Design review of a nanobody against a Nocardia DUF397 protein

The target is a DUF397 domain-containing protein from Nocardia, and the sequence used here may be just one domain of it. The site is an acidic surface with several hydrophobic side chains, formed mainly by a helix and the loop that follows it. The binder is a nanobody (VHH) of 125 residues. All structures and outcomes described here are computed predictions, and none has been measured in an assay.

Target sequence: MRSKWFKSSFSGSEHTCVEVRFAGDLVLVRDSKYLRDASNDPAAQPVIEVAAELWQVFLDLATGVEQGVFDGVPSVEVKGDGRVVLRAEDGTVLAYTSGEWDAFIAGIRSAEFCLVA

Starting nanobody: QVQLQESGGGLVQAGGSLRLSCAASGRTDSIKAMGWFRQAPGKEREFVAAIIIRYGIPKYVDSVKGRFTISRDNSKNTVYLEMNSLKPEDTAVYYCGAAVGYRRGILRESAYDYWGQGTQVTVSS

Backbone model:
């Protein structure tokens, strides 16, 4: 299963998006816009890790099929202005614009981020 | 309002097996997780196993991994704790808990809103 970072096909630009990588028993999430700022250290790019067995719980939280906070799953907070903040238990934070998030949601609904059984 | 009823406890020799059941009634559609805790005399209630009802995802304390299995029935109103390779140190009153709110810490007693009365498990050497 995928060893490369990928994004929703609904992300019009090849930049500024939710990026996902399937890495064995983990799924990794990062923000593509981190590296657009040349002052950011690529080795320090924040990554949220989700155990593969919990990935579907996260996808359900993201789409609103499920609500609440789950052990081992980043929280999903939609701000009043439409921005979305993901917060892992270890304190790692990823923030997305409403456009970035909407593209991610469309990708989820098109089954682009499902783990193969 | 949720009501929980445990069953399946008893006396068994070391190395033996028991299957505990916890049947939920009332507003069971609100239950998000169910768990088993146990309390030996003079000790605090400790986590044994839990299951996230919607997804069937189990959690276990390290001391029971490989020996105990938590599962749920098709209705999602009953959970089971299949206990194999029982040891005298597994002797305790086993309590079923139900959490109706999503929160971190389902390994903690405080995450559970409703409790059964408990069922005694006694493992003789």
């Amino acid at each position: 299963m995928r060893s490369k970072w990928f994004k929703s096909s609904f992300s019009g630009s090849e930049h500024t998006c939710v990026e996902v990588r399937f890495a064995g028993d983990l799924v990794l999430v990062r923000d593509s816009k981190y590296l657009r700022d040349a002052s950011n250290d690529p080795a320090a790019q924040p990554v949220i890790e989700v155990a593969a067995e919990l990935w579907q719980v996260f996808l359900d939280l993201a789409t609103g099929v499920e609500q609440g906070v789950f052990d081992g799953v980043p929280s999903v907070e939609v701000k009043g202005d439409g921005r979305v903040v993901l917060r892992a238990e270890d304190g790692t934070v990823l923030a997305y614009t409403s456009g970035e998030w909407d593209a991610f949601i469309a990708g989820i609904r098109s089954a682009e981020f499902c783990l193969v059984a | 309002q949720v009501q929980l009823q445990e069953s399946g406890g008893g006396l068994v020799q070391a190395g033996g097996s028991l299957r505990l059941s916890c049947a939920a009634s009332g507003r069971t559609d609100s239950i998000k997780a169910m768990g088993w805790f146990r309390q030996a005399p003079g000790k605090e209630r400790e986590f044994v196993a839990a299951i996230i009802i919607r997804y069937g995802i189990p959690k276990y304390v390290d001391s029971v991994k490989g020996r105990f299995t938590i599962s749920r029935d098709n209705s999602k109103n009953t959970v089971y704790l299949e206990m194999n390779s029982l040891k005298p140190e597994d002797t305790a009153v086993y309590y079923c808990g139900a959490a109706v709110g999503y929160r971190r810490g389902i390994l903690r007693e405080s995450a559970y809103d409703y409790w059964g009365q408990g069922t005694q498990v006694t493992v003789s050497s």

Residues are numbered sequentially along each chain, without an antibody numbering scheme. In the starting model, the binder's CDR2 faces the target helix, which carries Leu54, Val57 and Asp60, and also reaches the loop at Val65, Glu66 and Phe70. CDR3 runs along that loop, with binder Arg104 extending to a salt bridge with target Glu89. Each mutant is made from the baseline, meaning the best design so far, and is compared with it. Every edit is to the binder.

The edit Y55Q, in CDR2, seems to hurt predicted binding badly. Binder Tyr55 lies against target Val57 and Asp60 and donates a hydrogen bond to the Asp60 carboxylate. With glutamine there, the model cannot place the nanobody reliably, so no new contacts can be read. Glutamine can also donate a hydrogen bond, which suggests that the reach and broad face of the tyrosine ring matter as well. The starting design remains the baseline.

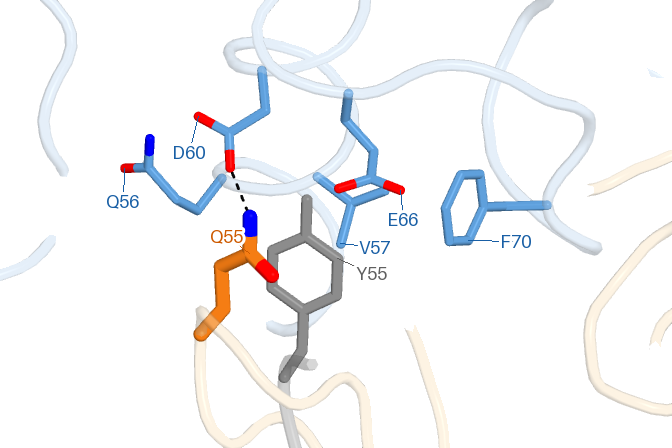
Y55Q is shown near target Gln56, Val57, Asp60, Glu66 and Phe70, with the old side chain in gray, the new one in orange and target residues in blue. These views use one predicted model apiece and draw its polar contacts as dashes; the discussion ignores those that don't recur across predictions.

With Y55N, the baseline is expected to remain by far the better binder. Again no trustworthy complex emerges. Asparagine offers the same amide as glutamine on a shorter stem, so it is probably even less able to cover target Val57 while reaching Asp60. Tyr55 stays.

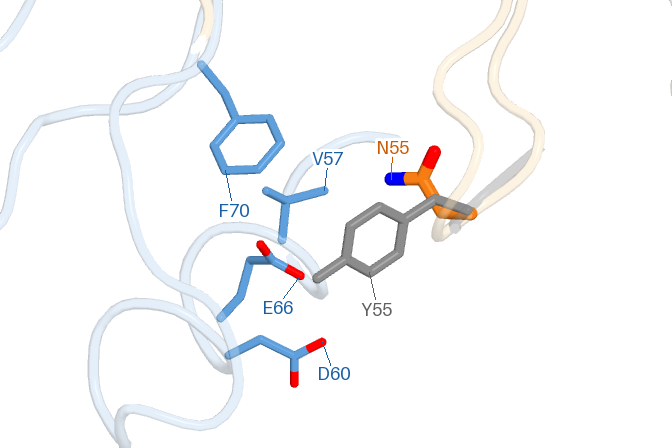
The Y55N mutant is laid onto the baseline's pose, beside target Val57, Asp60, Glu66 and Phe70.

For Y102S, in CDR3, predicted affinity goes up. Binder Tyr102 rests against target Glu66 and Phe70. Serine gives up that packing, but forms a hydrogen bond to the backbone of target Gln67 and sits against Gly68. Elsewhere, binder Ile57 comes into contact with target Glu53. A likely reading is that a small polar side chain lets CDR3 settle closer to the main chain of the target loop, and that this is worth more than the ring's contacts. Y102S joins the baseline.

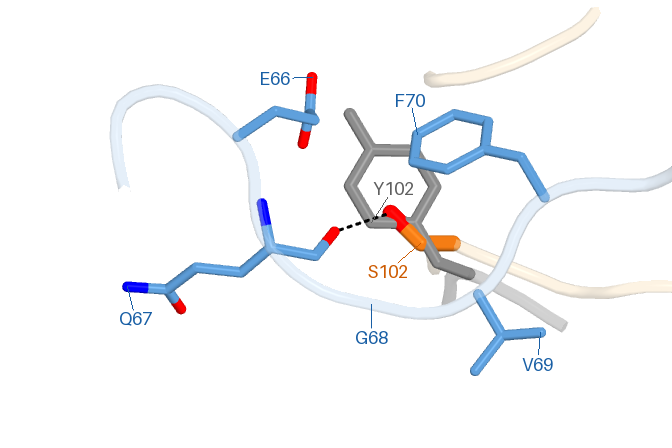
Position 102 is shown for Y102S, alongside the target loop from Glu66 to Phe70.

After Y55N is made on this new baseline, predicted affinity is much lower. Binder Tyr55 here touches target Gln56 as well as Val57 and Asp60, and keeps its hydrogen bond to Asp60. The asparagine mutant once more has no dependable docking arrangement. The improvement in CDR3 evidently cannot make up for losing this tyrosine, and the edit is dropped.

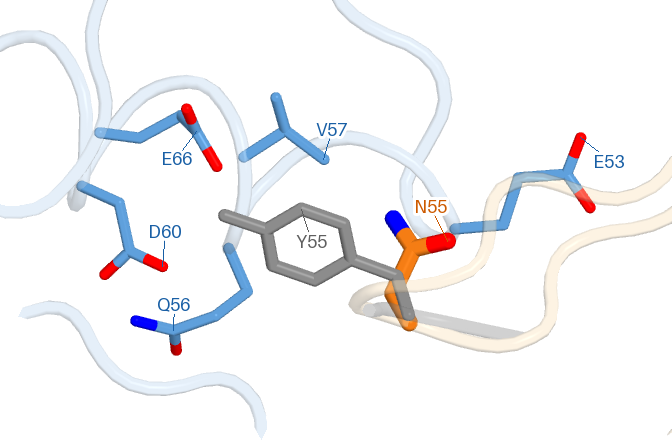
Y55N on the Ser102 background is superimposed on the baseline's pose, with target Glu53, Gln56, Val57, Asp60 and Glu66 drawn.

The R54Y mutant shows a large loss in modelled binding relative to the baseline. Binder Arg54, in CDR2, makes a salt bridge with target Glu66 and a hydrogen bond to the backbone of Val65. With tyrosine, the position of the nanobody on the target becomes too uncertain to interpret. Arginine is long, flexible and positive, which suits a carboxylate and a backbone carbonyl lying close together, and a stiff, neutral ring probably cannot serve both. Arg54 is retained.

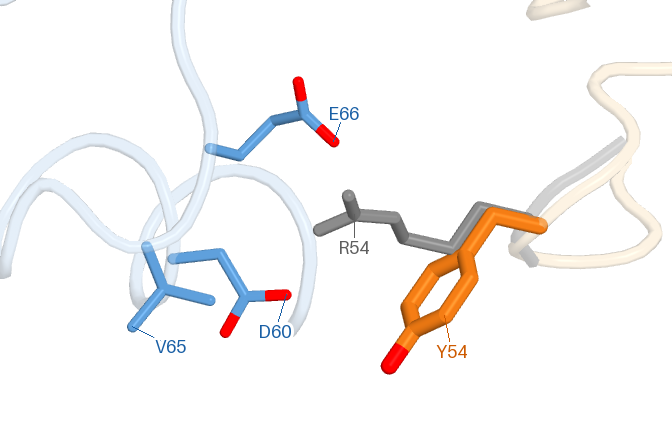
The R54Y edit is shown with target Asp60, Val65 and Glu66.

According to the structural model, G101E increases binding to the target. Neither the glycine nor the glutamate at this CDR3 position makes a lasting contact with the target. The only change at the interface is the loss of a salt bridge between binder Lys32 and target Glu66, so the contacts do not explain the gain. Replacing a glycine restricts the backbone and might help hold CDR3 in shape, but that is conjecture. G101E is carried forward with Y102S.

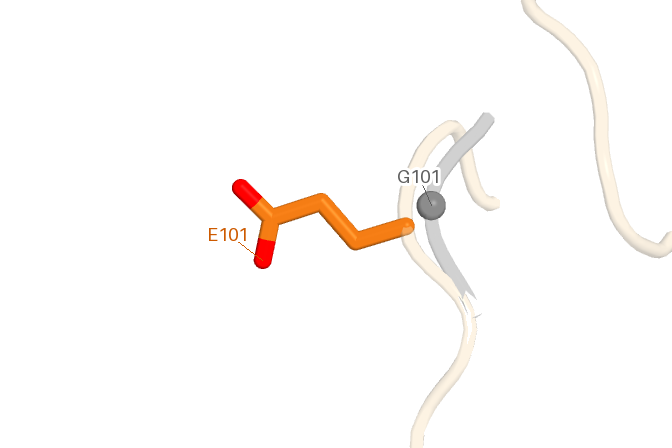
This close-up of G101E has no target residue near enough to be drawn.

M34V, in CDR1, seems to matter little for predicted binding. Both methionine and valine stay out of steady contact with the target, and the swap keeps the position hydrophobic. Binder Ile57 loses its contact with target Glu53 at no evident cost, which suggests that this contact contributes little. The baseline keeps Met34.

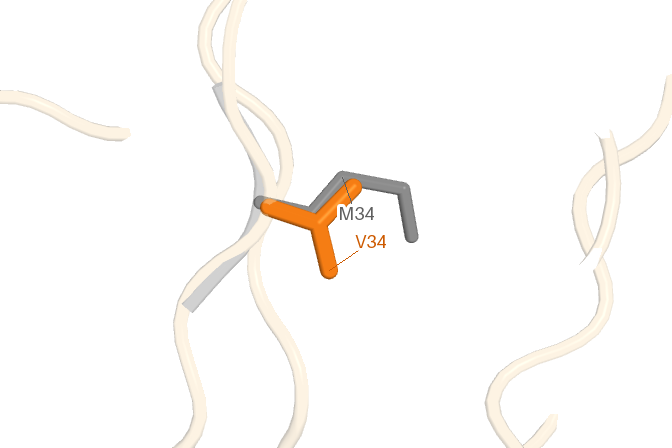
The M34V edit is shown alone, as no target residue lies close by.

With G105E, the baseline is predicted to be the much stronger binder. Binder Gly105, in CDR3, hydrogen-bonds through its backbone to target Asp71. The glutamate only grazes Asp71, and that bond is gone. Binder Arg104 also stops packing against target Glu89, and Ile57 slips off Glu53. The edit adds bulk where the main chain approaches the target and brings a negative charge toward another carboxylate. Either could be responsible, as could the loss of glycine's backbone freedom, and this mutant does not separate them. Gly105 stays.

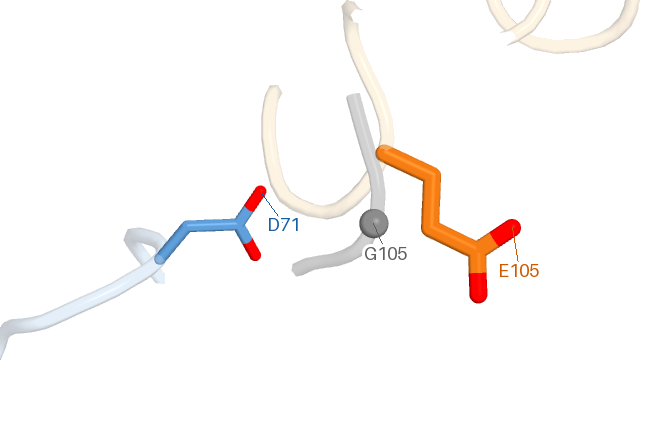
The G105E edit is shown next to target Asp71.

For A33T, in CDR1, computed affinity rises. Neither alanine nor threonine touches the target consistently, and no contact is gained or lost elsewhere, so the interface offers no explanation. The slightly larger, branched side chain may support the neighbouring binding loops from within the nanobody. A33T is added to the baseline.

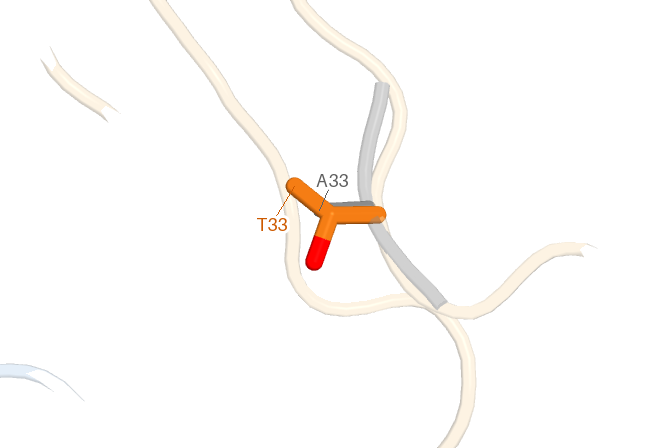
The A33T edit appears in close-up, with no target residue within drawing range.

After L107D, in CDR3, predicted affinity is higher. Like the leucine it replaces, the aspartate has no stable contact with the target, but binder Lys59 in CDR2 now forms a salt bridge with target Asp71. The benefit may therefore be indirect, perhaps through a local rearrangement that positions the lysine. Set beside G105E, this suggests that the effect of an added acid depends on where it sits, even against an acidic target. The baseline now carries A33T+G101E+Y102S+L107D.

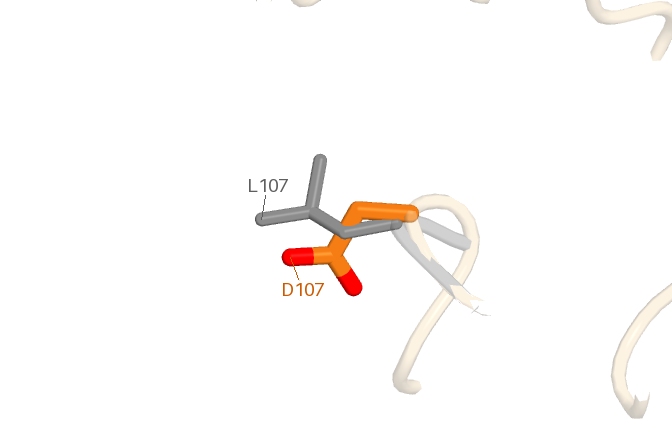
Position 107 is shown for L107D, and no target residue is close enough to appear.

For Y55R, the modelled result is a large loss of binding relative to the baseline. By this stage, binder Tyr55 packs against target Val57, Asp60 and Glu66 and hydrogen-bonds to both acids. Arginine forms a salt bridge with Asp60 and lies along Gln56 and Val57, but loses Glu66. Elsewhere, binder Lys32 pairs with target Glu66, Arg54 touches Val65, and Ser102 bonds to the Gln67 backbone, while binder Arg104 loses its main-chain hydrogen bond with target Val69. Complementary charge appears to be a poor substitute for the shape of the ring and the placement of its hydroxyl. The edit is not kept.

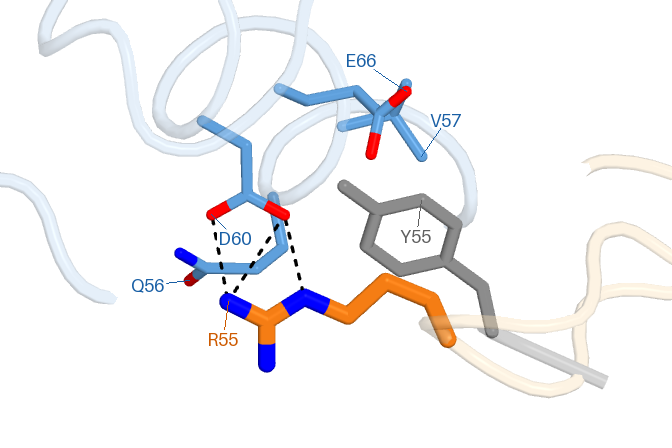
The Y55R edit is shown among target Gln56, Val57, Asp60 and Glu66.

The structural model indicates that I57R sharply decreases binding. Binder Ile57, in CDR2, makes a hydrophobic contact with target Leu54 on the helix. Arginine only brushes Leu54 and Glu53, and forms no salt bridge with that glutamate. Binder Tyr55 gains a contact with target Phe70, which does not compensate. The spot seems to suit a compact nonpolar side chain better than a long, charged one, and Ile57 remains.

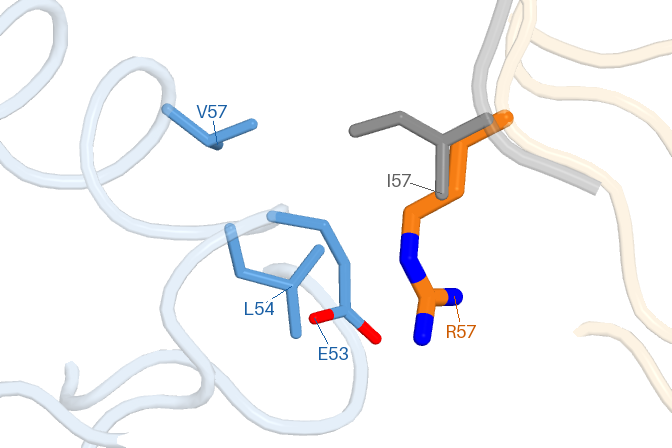
The I57R edit is shown against target Glu53, Leu54 and Val57.

Y55M seems to do great harm to predicted binding. Methionine packs against target Gln56 and Val57, but has no counterpart to the tyrosine hydroxyl, and the hydrogen bonds to Asp60 and Glu66 disappear. Binder Arg54 picks up a salt bridge with target Asp60. In CDR3, Ser102 comes to rest on target Gly68, both Ser102 and Arg104 lose their main-chain bonds to target Val69, and binder Asp107 ends up near the like charge of target Asp71. Hydrophobic packing alone appears insufficient at position 55, and its disruption seems to spread to CDR3. The baseline is unchanged.

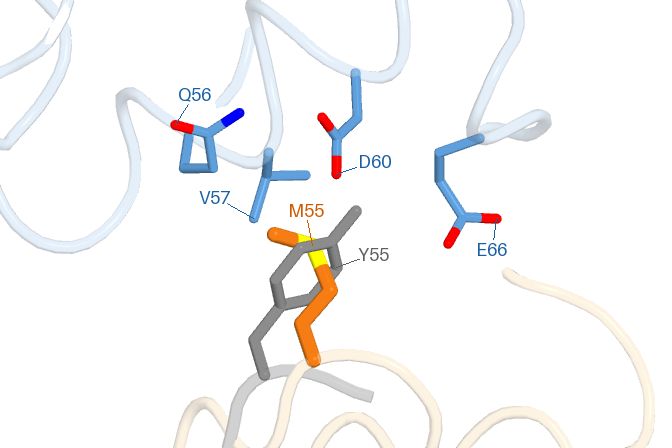
The Y55M edit is shown with target Gln56, Val57, Asp60 and Glu66 around it.

With Y55W, the baseline is still expected to bind better, though by a smaller margin than over the other replacements at this position. Tryptophan keeps the packing against target Val57, Asp60 and Glu66, adds Phe70, and preserves the hydrogen bond to Asp60, but not the one to Glu66. Binder Lys32 gains a salt bridge with target Glu66, and Arg54 packs against that residue too. Binder Ser102 and Arg104 lose their main-chain pairing with target Val69, although Ser102 makes a different hydrogen bond to its backbone. An aromatic ring bearing a donor is the nearest imitation of tyrosine, which probably limits the damage, while the extra bulk may disturb CDR3. Tyr55 is kept.

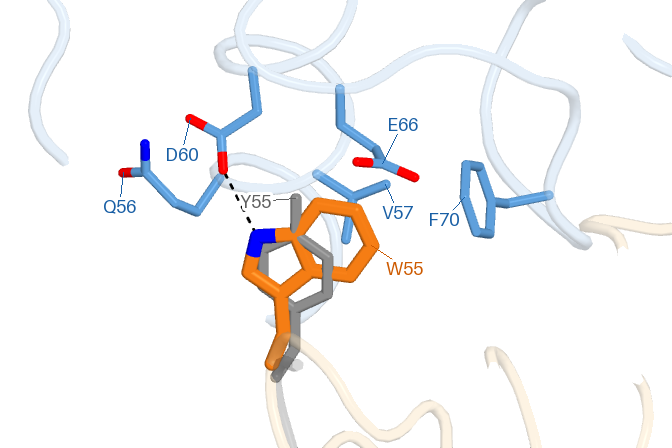
The Y55W edit is shown near target Gln56, Val57, Asp60, Glu66 and Phe70.

For I52F, in CDR2, predicted affinity goes down. Binder Ile52 sits against target Phe70. Phenylalanine keeps that contact and reaches target Leu54, while binder Ile57 gains Glu53 and Ser102 gains Gly68. However, Ser102 and Arg104 lose their main-chain bonds to target Val69, Arg104 no longer packs against Asp71, and binder Asp107 comes close to that same acid. The larger ring plausibly buys its extra packing by shifting CDR3 out of its fit with the target loop. Ile52 stays.

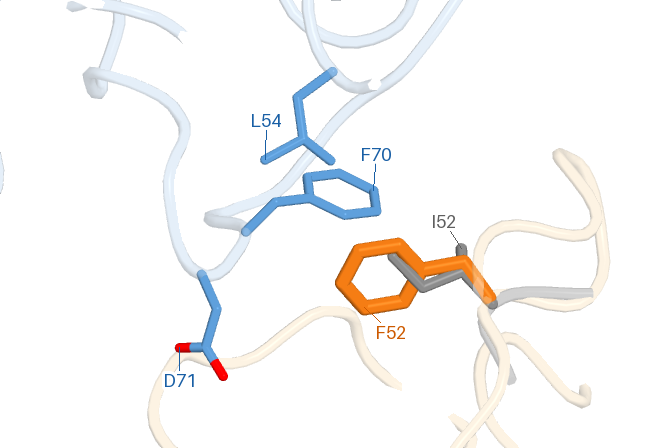
The I52F edit is shown beside target Leu54, Phe70 and Asp71.

The best design overall is A33T+G101E+Y102S+L107D. It is predicted to bind far better than the starting nanobody, and its interface is modelled with confidence. Of the edited residues, only Ser102 makes steady contact with the target, now through a main-chain hydrogen bond with Val69 and packing against Phe70.

Final nanobody: QVQLQESGGGLVQAGGSLRLSCAASGRTDSIKTMGWFRQAPGKEREFVAAIIIRYGIPKYVDSVKGRFTISRDNSKNTVYLEMNSLKPEDTAVYYCGAAVESRRGIDRESAYDYWGQGTQVTVSS

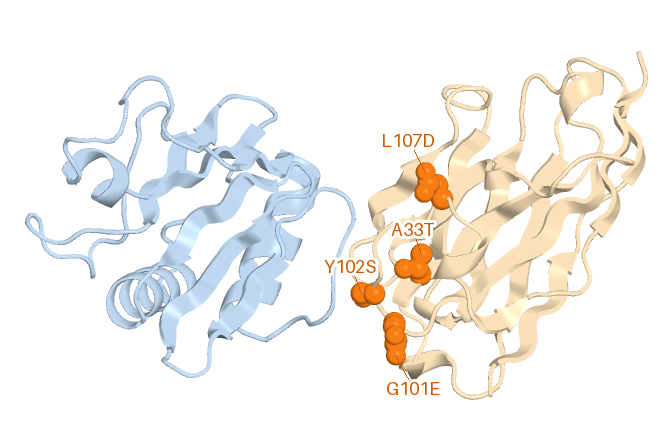
The whole final complex is shown with the target in pale blue, the binder in pale orange, and the side chains that differ from the start as orange spheres.

In CDR2, the predictions favor tyrosine at binder position 55, with its ring on target Val57 and its hydroxyl serving Asp60 and Glu66. They favor arginine at 54 to pair with target Glu66, and compact hydrophobic side chains at 52 and 57, where isoleucines meet target Phe70 and Leu54. Binder Lys59 supplies a positive partner for target Asp71, though it has not been varied.

In CDR3, they favor a close main-chain fit to the target loop. Binder residues 102 to 104 bond to the backbone of target Val69, and the backbones of Gly105 and Ile106 bond to Asp71. Serine is preferred to tyrosine at 102, and glycine to glutamate at 105. Binder Arg104, also untested by any edit, bonds to the backbones of target Phe70 and Val73 and pairs with Glu89. Away from direct contact, Thr33, Glu101 and Asp107 are favored in the binder for reasons that remain uncertain.

The predictions argue against replacing binder Tyr55, even with tryptophan, and against trading Arg54 for a neutral ring, enlarging Ile52, putting arginine at 57, or placing an acid at 105 beside target Asp71. More packing or a new salt bridge does not by itself improve predicted binding here, particularly when it comes at the expense of the backbone pairing with target Val69.